Fitting a helical minibinder to a bacterial multi-ubiquitin protein

A surface made of beta strands and loops poses an awkward chemical problem. Greasy side chains lie among charges, amides and exposed backbone, and a binder that covers them must make up for the water it strips from the polar groups. The target here, a bacterial multi-ubiquitin domain-containing protein, presents such a surface to a 94-residue minibinder. All structures and binding effects described here are predicted by a model, and none is measured in a lab.

The target sequence is: MTSRDADKGFDIIVNGTNHSVPNDEVSFDQVVDIAYPSGGRGPLITYTVDFYNGAGRPPEGKLTKDQKAKIKDGTVFNVTRTDRS

The starting binder is: SLARERDKALKALLRFSKAARKQGDEPFLEEARETVMFATRAVTRPSYYDADFEEAIRRFRRLLRLTKDPKAKKKLRKLIRIFERMQRDVRRAQ

The predicted pose of the binder on its target:
């Protein structure tokens, strides 16, 4: 029962750390919150999200603010936070 | 292709990361986490650098020495093979 529930998620890497997520898509905001849970939002804060080994087409690229990425086990996100304050 | 090899490397890194979490050895876990972060960045840069692959392989070998878990060892040996192949392919493309 418990192992079956765990097996329904997708295992991804965000900034070198593995995470299990429940759906086959992740949004920009979900990935940012995983990478920088205390990073915040603001006009002087910029997040850049690159992904690799995705389940969609193209399988790699940049994830923009209003987009979702289709994922599979082994999809990777690299998130960069820039604070100009 | 290097893109296919990168995707293979990323999948192998995920599998190692999961195996490392099960060990419960804090110094090993700390180094494994740092190594996965370094190696992931090495294969996802816009350009590949020989020195990054050399360093990743060195770190995988150190983790091999630190762990007694056969599953973690198997994952680390696979990572070394993949990264050595990628390093060779990077050198040929120059």
């Amino acid at each position: 029962m418990t192992s079956r529930d765990a097996d329904k998620g997708f295992d991804i890497i965000v900034n070198g750390t593995n995470h299990s997520v429940p759906n086959d898509e992740v949004s920009f905001d979900q990935v940012v919150d995983i990478a920088y849970p205390s990073g915040g939002r603001g006009p002087l804060i910029t997040y850049t999200v690159d992904f690799y080994n995705g389940a969609g087409r193209p399988p790699e690229g940049k994830l923009t603010k209003d987009q979702k990425a289709k994922i599979k086990d082994g999809t990777v996100f690299n998130v960069t936070r820039t604070d100009r304050s | 292709s290097l893109a296919r090899e990168r995707d293979k490397a990323l999948k192998a890194l995920l599998r190692f990361s999961k195996a490392a979490r099960k060990q419960g050895d804090e110094p090993f876990l700390e180094e494994a986490r740092e190594t996965v972060m370094f190696a992931t960045r090495a294969v996802t840069r816009p350009s590949y650098y020989d020195a990054d692959f050399e360093e990743a392989i060195r770190r995988f070998r150190r983790l091999l020495r630190l762990t007694k878990d056969p599953k973690a060892k198997k994952k680390l040996r696979k990572l070394i093979r993949i990264f050595e192949r990628m390093q060779r392919d990077v050198r040929r493309a120059q």

Each variant is made from the running best, initially the starting design. That design has no reliable predicted placement on the target, so what its residues touch is unknown.

The first variant changes serine 17 to glutamine in the binder's first helix and threonine 40 to tyrosine in its second. It ranks worse. The placement remains uncertain, leaving no contacts to explain why.

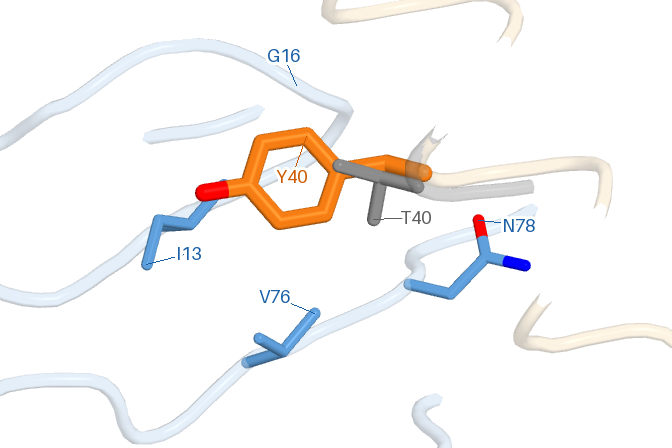
Threonine 40 to tyrosine near target Ile13, Gly16, Val76 and Asn78, with the old side chain gray, the new one orange and target residues blue. Only one of the repeated predictions is pictured each time, with dashes for its possible hydrogen bonds; some don't hold up in repeat predictions, and the text doesn't count them.

Next come leucine 10 to glutamine and leucine 14 to arginine, both in the first helix. Computed binding goes down, again without a dependable pose. Losing hydrophobic surface may be the cost.

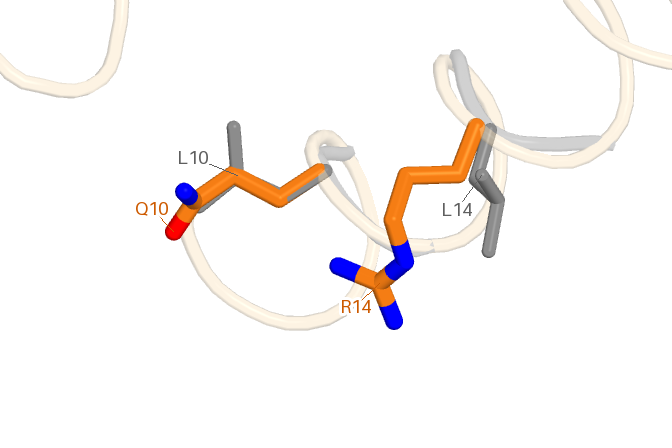
Leucine 10 to glutamine and leucine 14 to arginine, with the old binder laid onto the new pose.

Changing aspartate 7 to threonine and leucine 14 to methionine, in the same helix, leaves predicted affinity about level. A pose does emerge, with Met14 against target Ile13 and Gly74 and Thr7 grazing target Asn53. Methionine plausibly serves as a similarly greasy substitute for leucine.

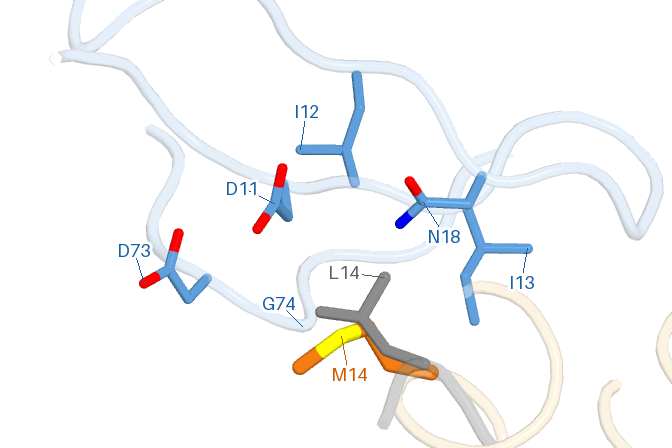
Leucine 14 to methionine near target Asp11, Ile13 and Gly74.

Another first-helix variant pairs leucine 14 to arginine with arginine 21 to serine. The modelled interaction gets weaker, with no settled placement. Arg14 is now a suspect, though it has not been tried alone.

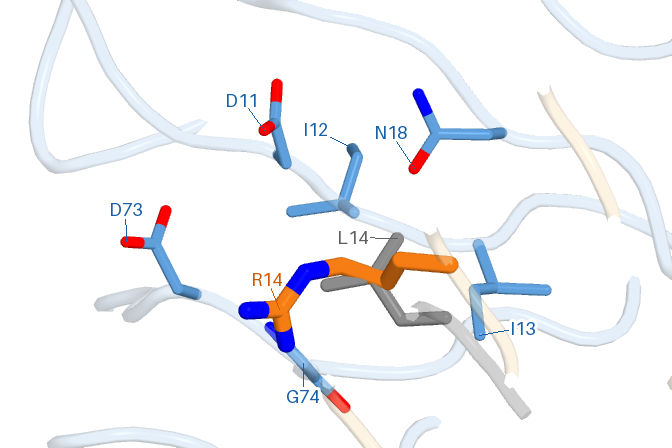
Leucine 14 to arginine near target Asp11, Ile13 and Asp73.

Leucine 14 to asparagine, on its own, ranks about the same. Asn14 lies against target Asp11, Ile13 and Gly74, and hydrogen bonds to the target's Asp11 backbone and Asn18. Those bonds may offset the loss of a hydrophobic side chain.

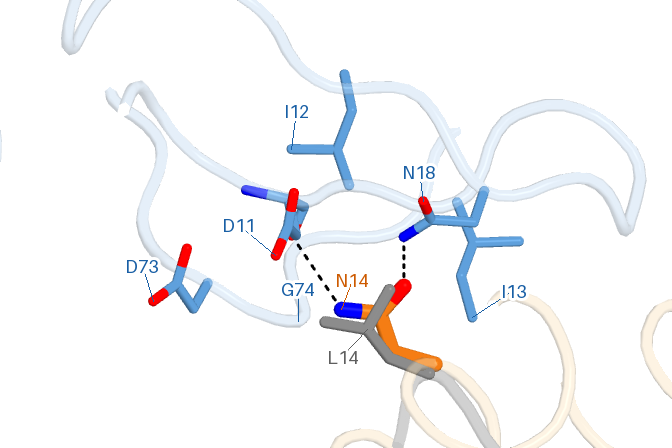
Leucine 14 to asparagine among target Asp11, Ile13, Asn18 and Gly74.

With arginine 21 to glutamine, computed binding is essentially unchanged. Gln21 touches target Thr17 and Asn18, hydrogen bonding to the latter's backbone and side chain. An amide suits this polar spot but brings no evident advantage.

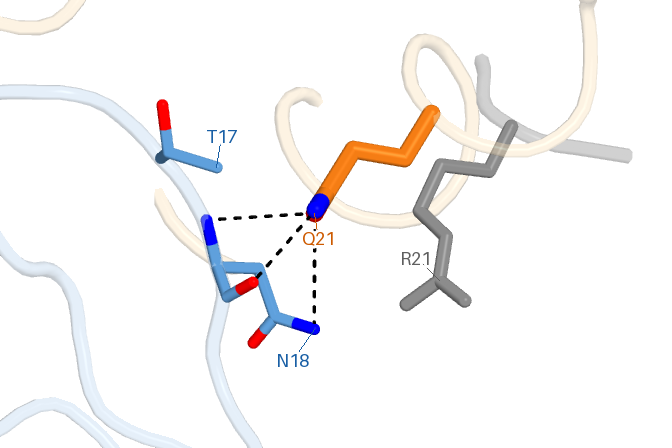
Arginine 21 to glutamine beside target Thr17 and Asn18.

Leucine 14 to glutamate comes together with valine 36 to alanine in the second helix. Predicted affinity decreases, and the pose is unreliable. Both edits remove hydrophobic bulk, which may matter.

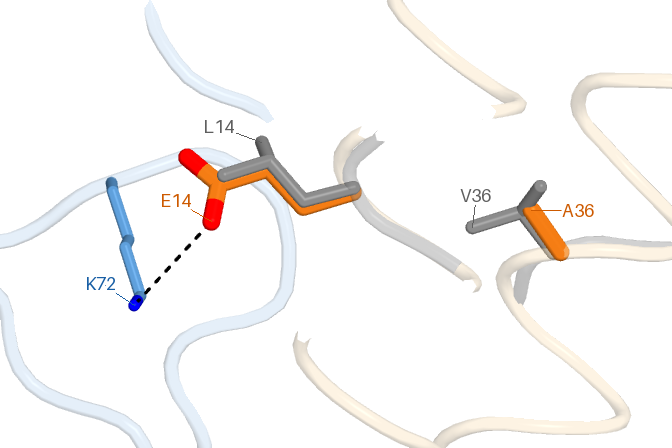
Leucine 14 to glutamate and valine 36 to alanine, with target Lys72 drawn and the old binder laid onto the new pose.

Arginine 6 to lysine in the first helix and methionine 37 to serine in the second leave the ranking about where it was. There is no trustworthy pose to interpret, and the starting design remains the running best.

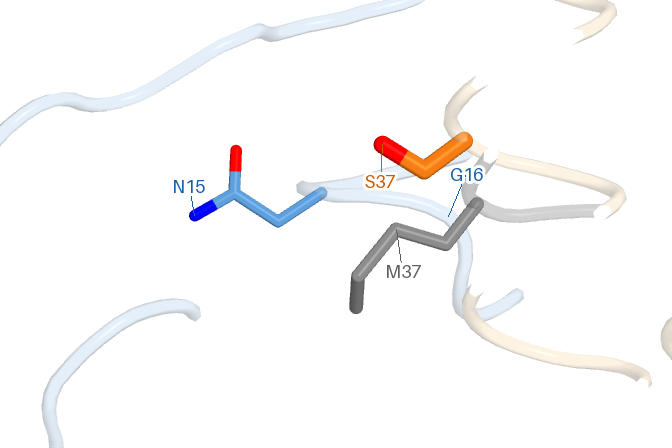
Methionine 37 to serine near target Asn15 and Gly16.

The next variant changes leucine 10 to tyrosine. Computed binding goes up sharply, and this becomes the running best. Tyr10 rests against Asn53 in a target loop. A flat aromatic ring can lie along an amide and may help settle the helix, although so modest a contact hardly explains the whole gain.

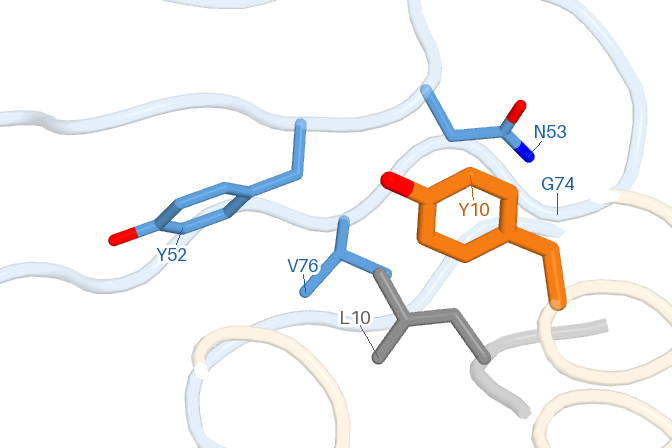
Leucine 10 to tyrosine near target Tyr52, Asn53, Gly74 and Val76.

On that background come serine 17 to alanine and threonine 44 to alanine. Ser17 touches target Ile13, while Thr44, in the second helix, meets target Tyr52 and Glu60. The modelled interaction gets stronger, and both edits are kept. Ala17 retains Ile13 and Ala44 retains Tyr52, while the Glu60 contact goes, as does binder Arg41's packing against Tyr52. Alanine favors helices and avoids burying a hydroxyl against nonpolar surface, which could help at either position.

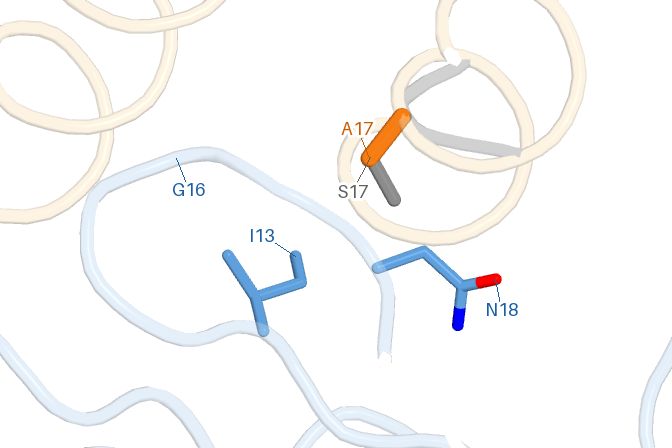
Serine 17 to alanine near target Ile13, Gly16 and Asn18.

Tyrosine 10 to threonine and alanine 17 to leucine alter the residues touching target Asn53 and Ile13, respectively. Predicted affinity decreases steeply. Thr10 meets target Gly74 instead, and Leu17 spreads across target Ile13, Gly16, Thr17 and Asn18. Binder Asp7 gains a hydrogen bond to target Asn53 and a salt bridge to target Lys72, but binder Leu14 loses target Asp73 and Gly74, and binder Lys18 loses target Asn18. The helix seems to shift, through the lost ring, the added bulk or both.

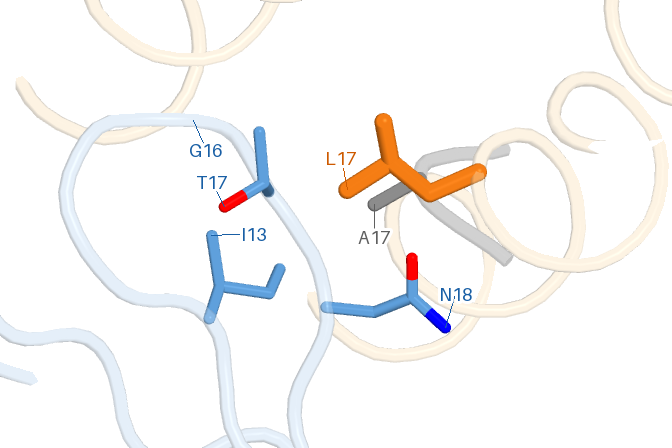
Alanine 17 to leucine near target Ile13, Gly16, Thr17 and Asn18.

The next edits are arginine 21 to lysine and threonine 40 to valine. Arg21 hydrogen bonds to the backbone and side chain of target Asn18, and Thr40 sits against target Tyr52 and Val76. The variant ranks better and becomes the running best. Lys21 keeps the backbone bond but not the side-chain one, Val40 keeps both neighbors, and binder Met37 gains contact with target Gly16 and Val76. Valine has threonine's shape with a methyl in place of the hydroxyl, probably a better match for this greasy patch, though the lysine may also contribute.

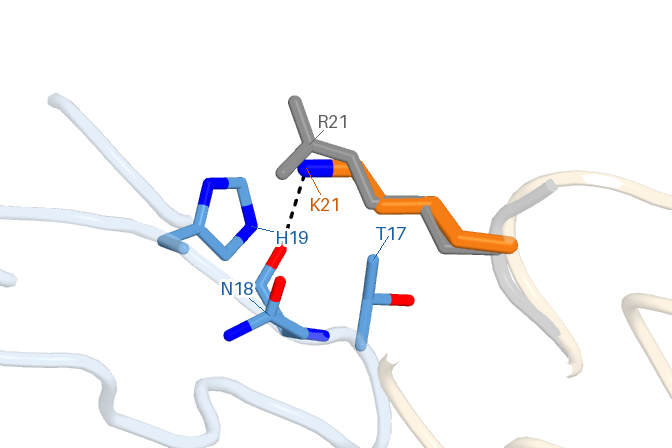
Arginine 21 to lysine beside target Thr17, Asn18 and His19.

Arginine 6 to lysine and lysine 11 to leucine change first-helix residues with no lasting hold on the target. Computed binding holds roughly steady, so neither is kept. Leu11 reaches target Asp73, binder Tyr10 adds target Val76 and binder Leu14 adds target Ile12, while binder Ala17 loses target Ile13. The gains and the loss may cancel.

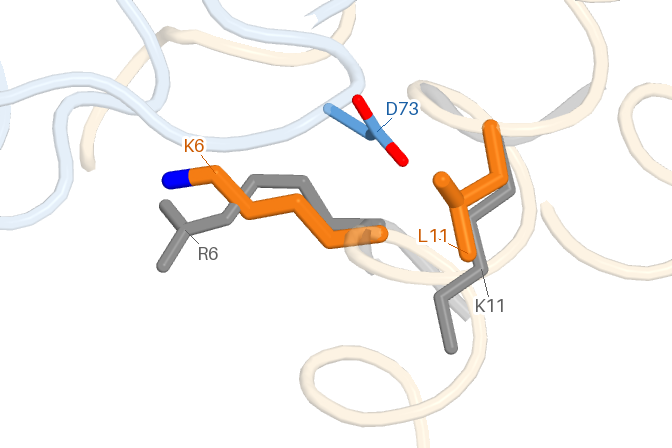
Lysine 11 to leucine and arginine 6 to lysine, with target Asp73.

Leucine 14 to tyrosine replaces a side chain nestled among target Asp11, Ile13, Asp73 and Gly74. The modelled interaction gets weaker. Tyr14 has the same neighbors, and binder Tyr10 adds target Val76, so the contacts do not explain the drop. The rigid ring may simply fit less comfortably.

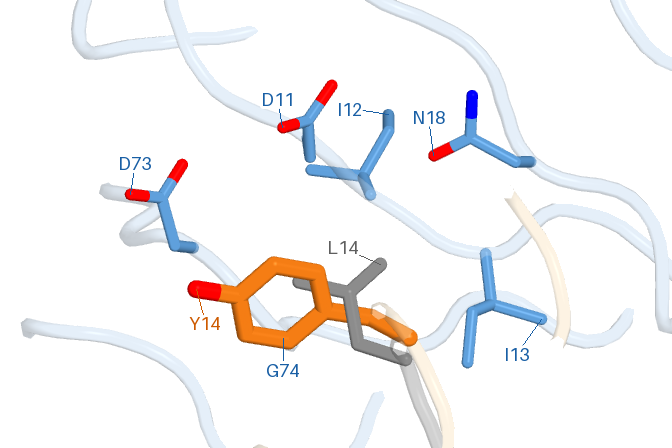
Leucine 14 to tyrosine among target Asp11, Ile13, Asp73 and Gly74.

Alanine 17 to tryptophan is paired with arginine 33 to lysine. Ala17 touches target Ile13, and Arg33, in the second helix, touches target Gly16. This variant ranks far worse and no longer has a reliable placement. The likeliest reading is that tryptophan is too large for the gap, although the edits are not tested separately.

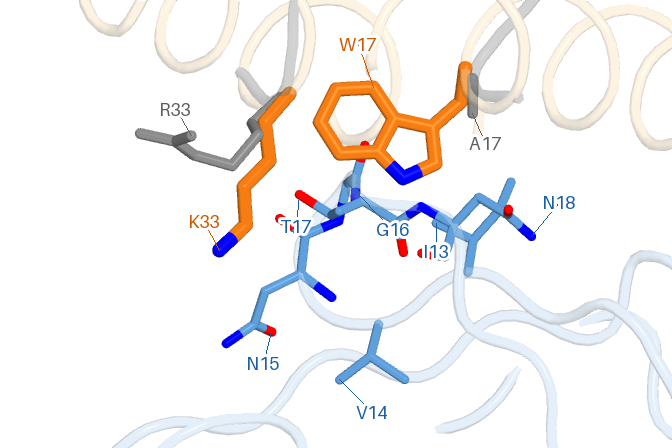
Alanine 17 to tryptophan and arginine 33 to lysine, laid onto the earlier design's pose beside target Ile13 through Asn18.

Alanine 17 to leucine returns, now with lysine 18 to asparagine. Ala17 faces target Ile13, while Lys18 forms a salt bridge with target Asp11 and touches target Asn18. Computed binding goes down a long way. Leu17 still meets Ile13, and the new asparagine hydrogen bonds to target Asn18, but the salt bridge is gone. Binder Leu14 also loses target Asp11, binder Val36 loses target Ile13, and binder Lys21 loses its backbone bond. Leucine may wedge the surfaces apart, with the missing charge adding to the cost.

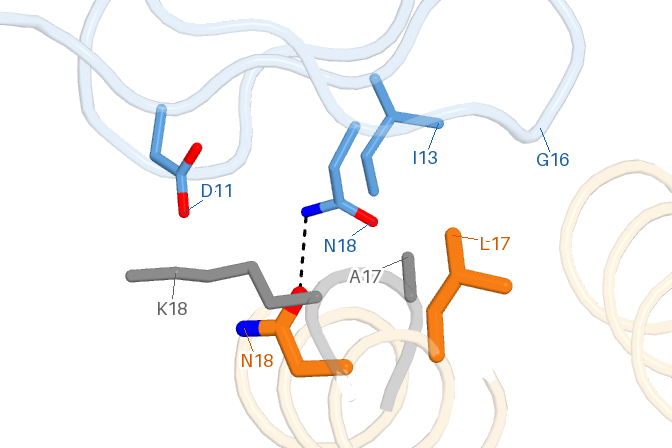
Alanine 17 to leucine and lysine 18 to asparagine near target Asp11, Ile13, Gly16 and Asn18.

Leucine 14 to arginine is now tried alone, at the position touching target Asp11, Ile13, Asp73 and Gly74. Predicted affinity decreases. Arg14 keeps the other neighbors but loses Ile13, and forms no salt bridge with either aspartate. Covering the isoleucine appears to matter more than bringing a positive charge near the acids.

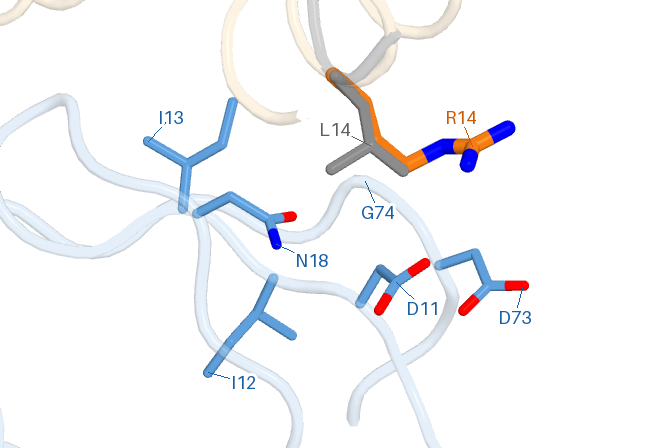
Leucine 14 to arginine among target Asp11, Ile13, Asp73 and Gly74.

Glutamate 34 to leucine edits a second-helix residue that makes no persistent target contact. The variant ranks worse. Leu34 makes none either, but binder Met37 loses target Gly16 and Val76, suggesting an indirect effect on how this helix sits.

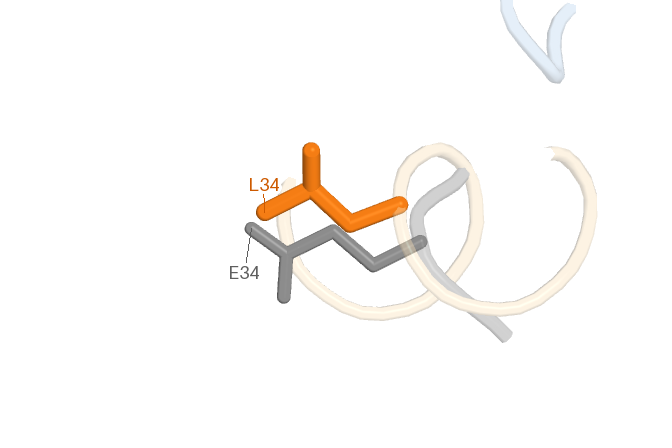
Glutamate 34 to leucine, with no target residue close enough to draw.

Lysine 21 to asparagine comes with arginine 41 to glutamine. Lys21 lies against target Asn18 and bonds to its backbone, while Arg41 only brushes target Tyr52. The modelled interaction gets weaker. Asn21 keeps the bond but loses the packing, and Gln41 skims target Tyr52 and Asn78. Binder Arg33 gains target Asn15, while binder Met37 again loses Gly16 and Val76. Either shorter side chain might be tilting the binder.

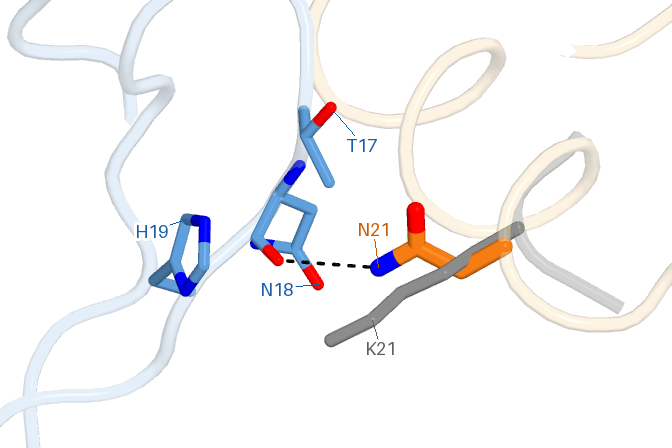
Lysine 21 to asparagine beside target Thr17, Asn18 and His19.

The best design overall carries leucine 10 to tyrosine, serine 17 to alanine, arginine 21 to lysine, threonine 40 to valine and threonine 44 to alanine. It ranks far better than the start, and its interface is predicted with confidence.

Its sequence is: SLARERDKAYKALLRFAKAAKKQGDEPFLEEARETVMFAVRAVARPSYYDADFEEAIRRFRRLLRLTKDPKAKKKLRKLIRIFERMQRDVRRAQ

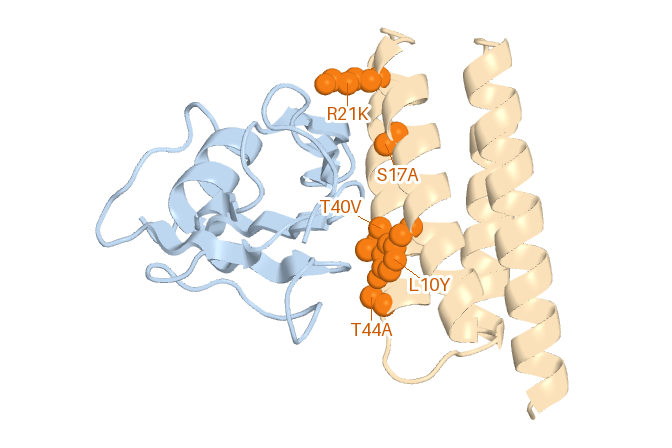
The final complex, with the target pale blue, the binder pale orange and side chains that differ from the start as orange spheres.

The predictions favor two helices that closely cover target Ile13, Val76 and Tyr52, with polar contacts alongside. On the binder's first helix, they favor tyrosine at position 10, which ends up against target Tyr52 and Asn53 and is the only gain traced to a single edit. Leucine at 14 and a small alanine at 17 cover target Ile13, although methionine and asparagine at 14 are tolerated in the starting design. Lysines at 18 and 21 supply a salt bridge to target Asp11 and a hydrogen bond to the backbone of target Asn18.

On the second helix, the favored face is mostly nonpolar. Beside Arg33, which touches target Gly16, binder Val36 and Met37 span target Ile13, Gly16 and Val76, while the compact Val40 and Ala44 meet target Tyr52.

The predictions argue against bulk at position 17, where every variant with glutamine, leucine or tryptophan ranks worse, though always with a second edit present. They also disfavor arginine, tyrosine and possibly glutamate at 14, leucine in place of Glu34, and changes that draw Met37 away from the target.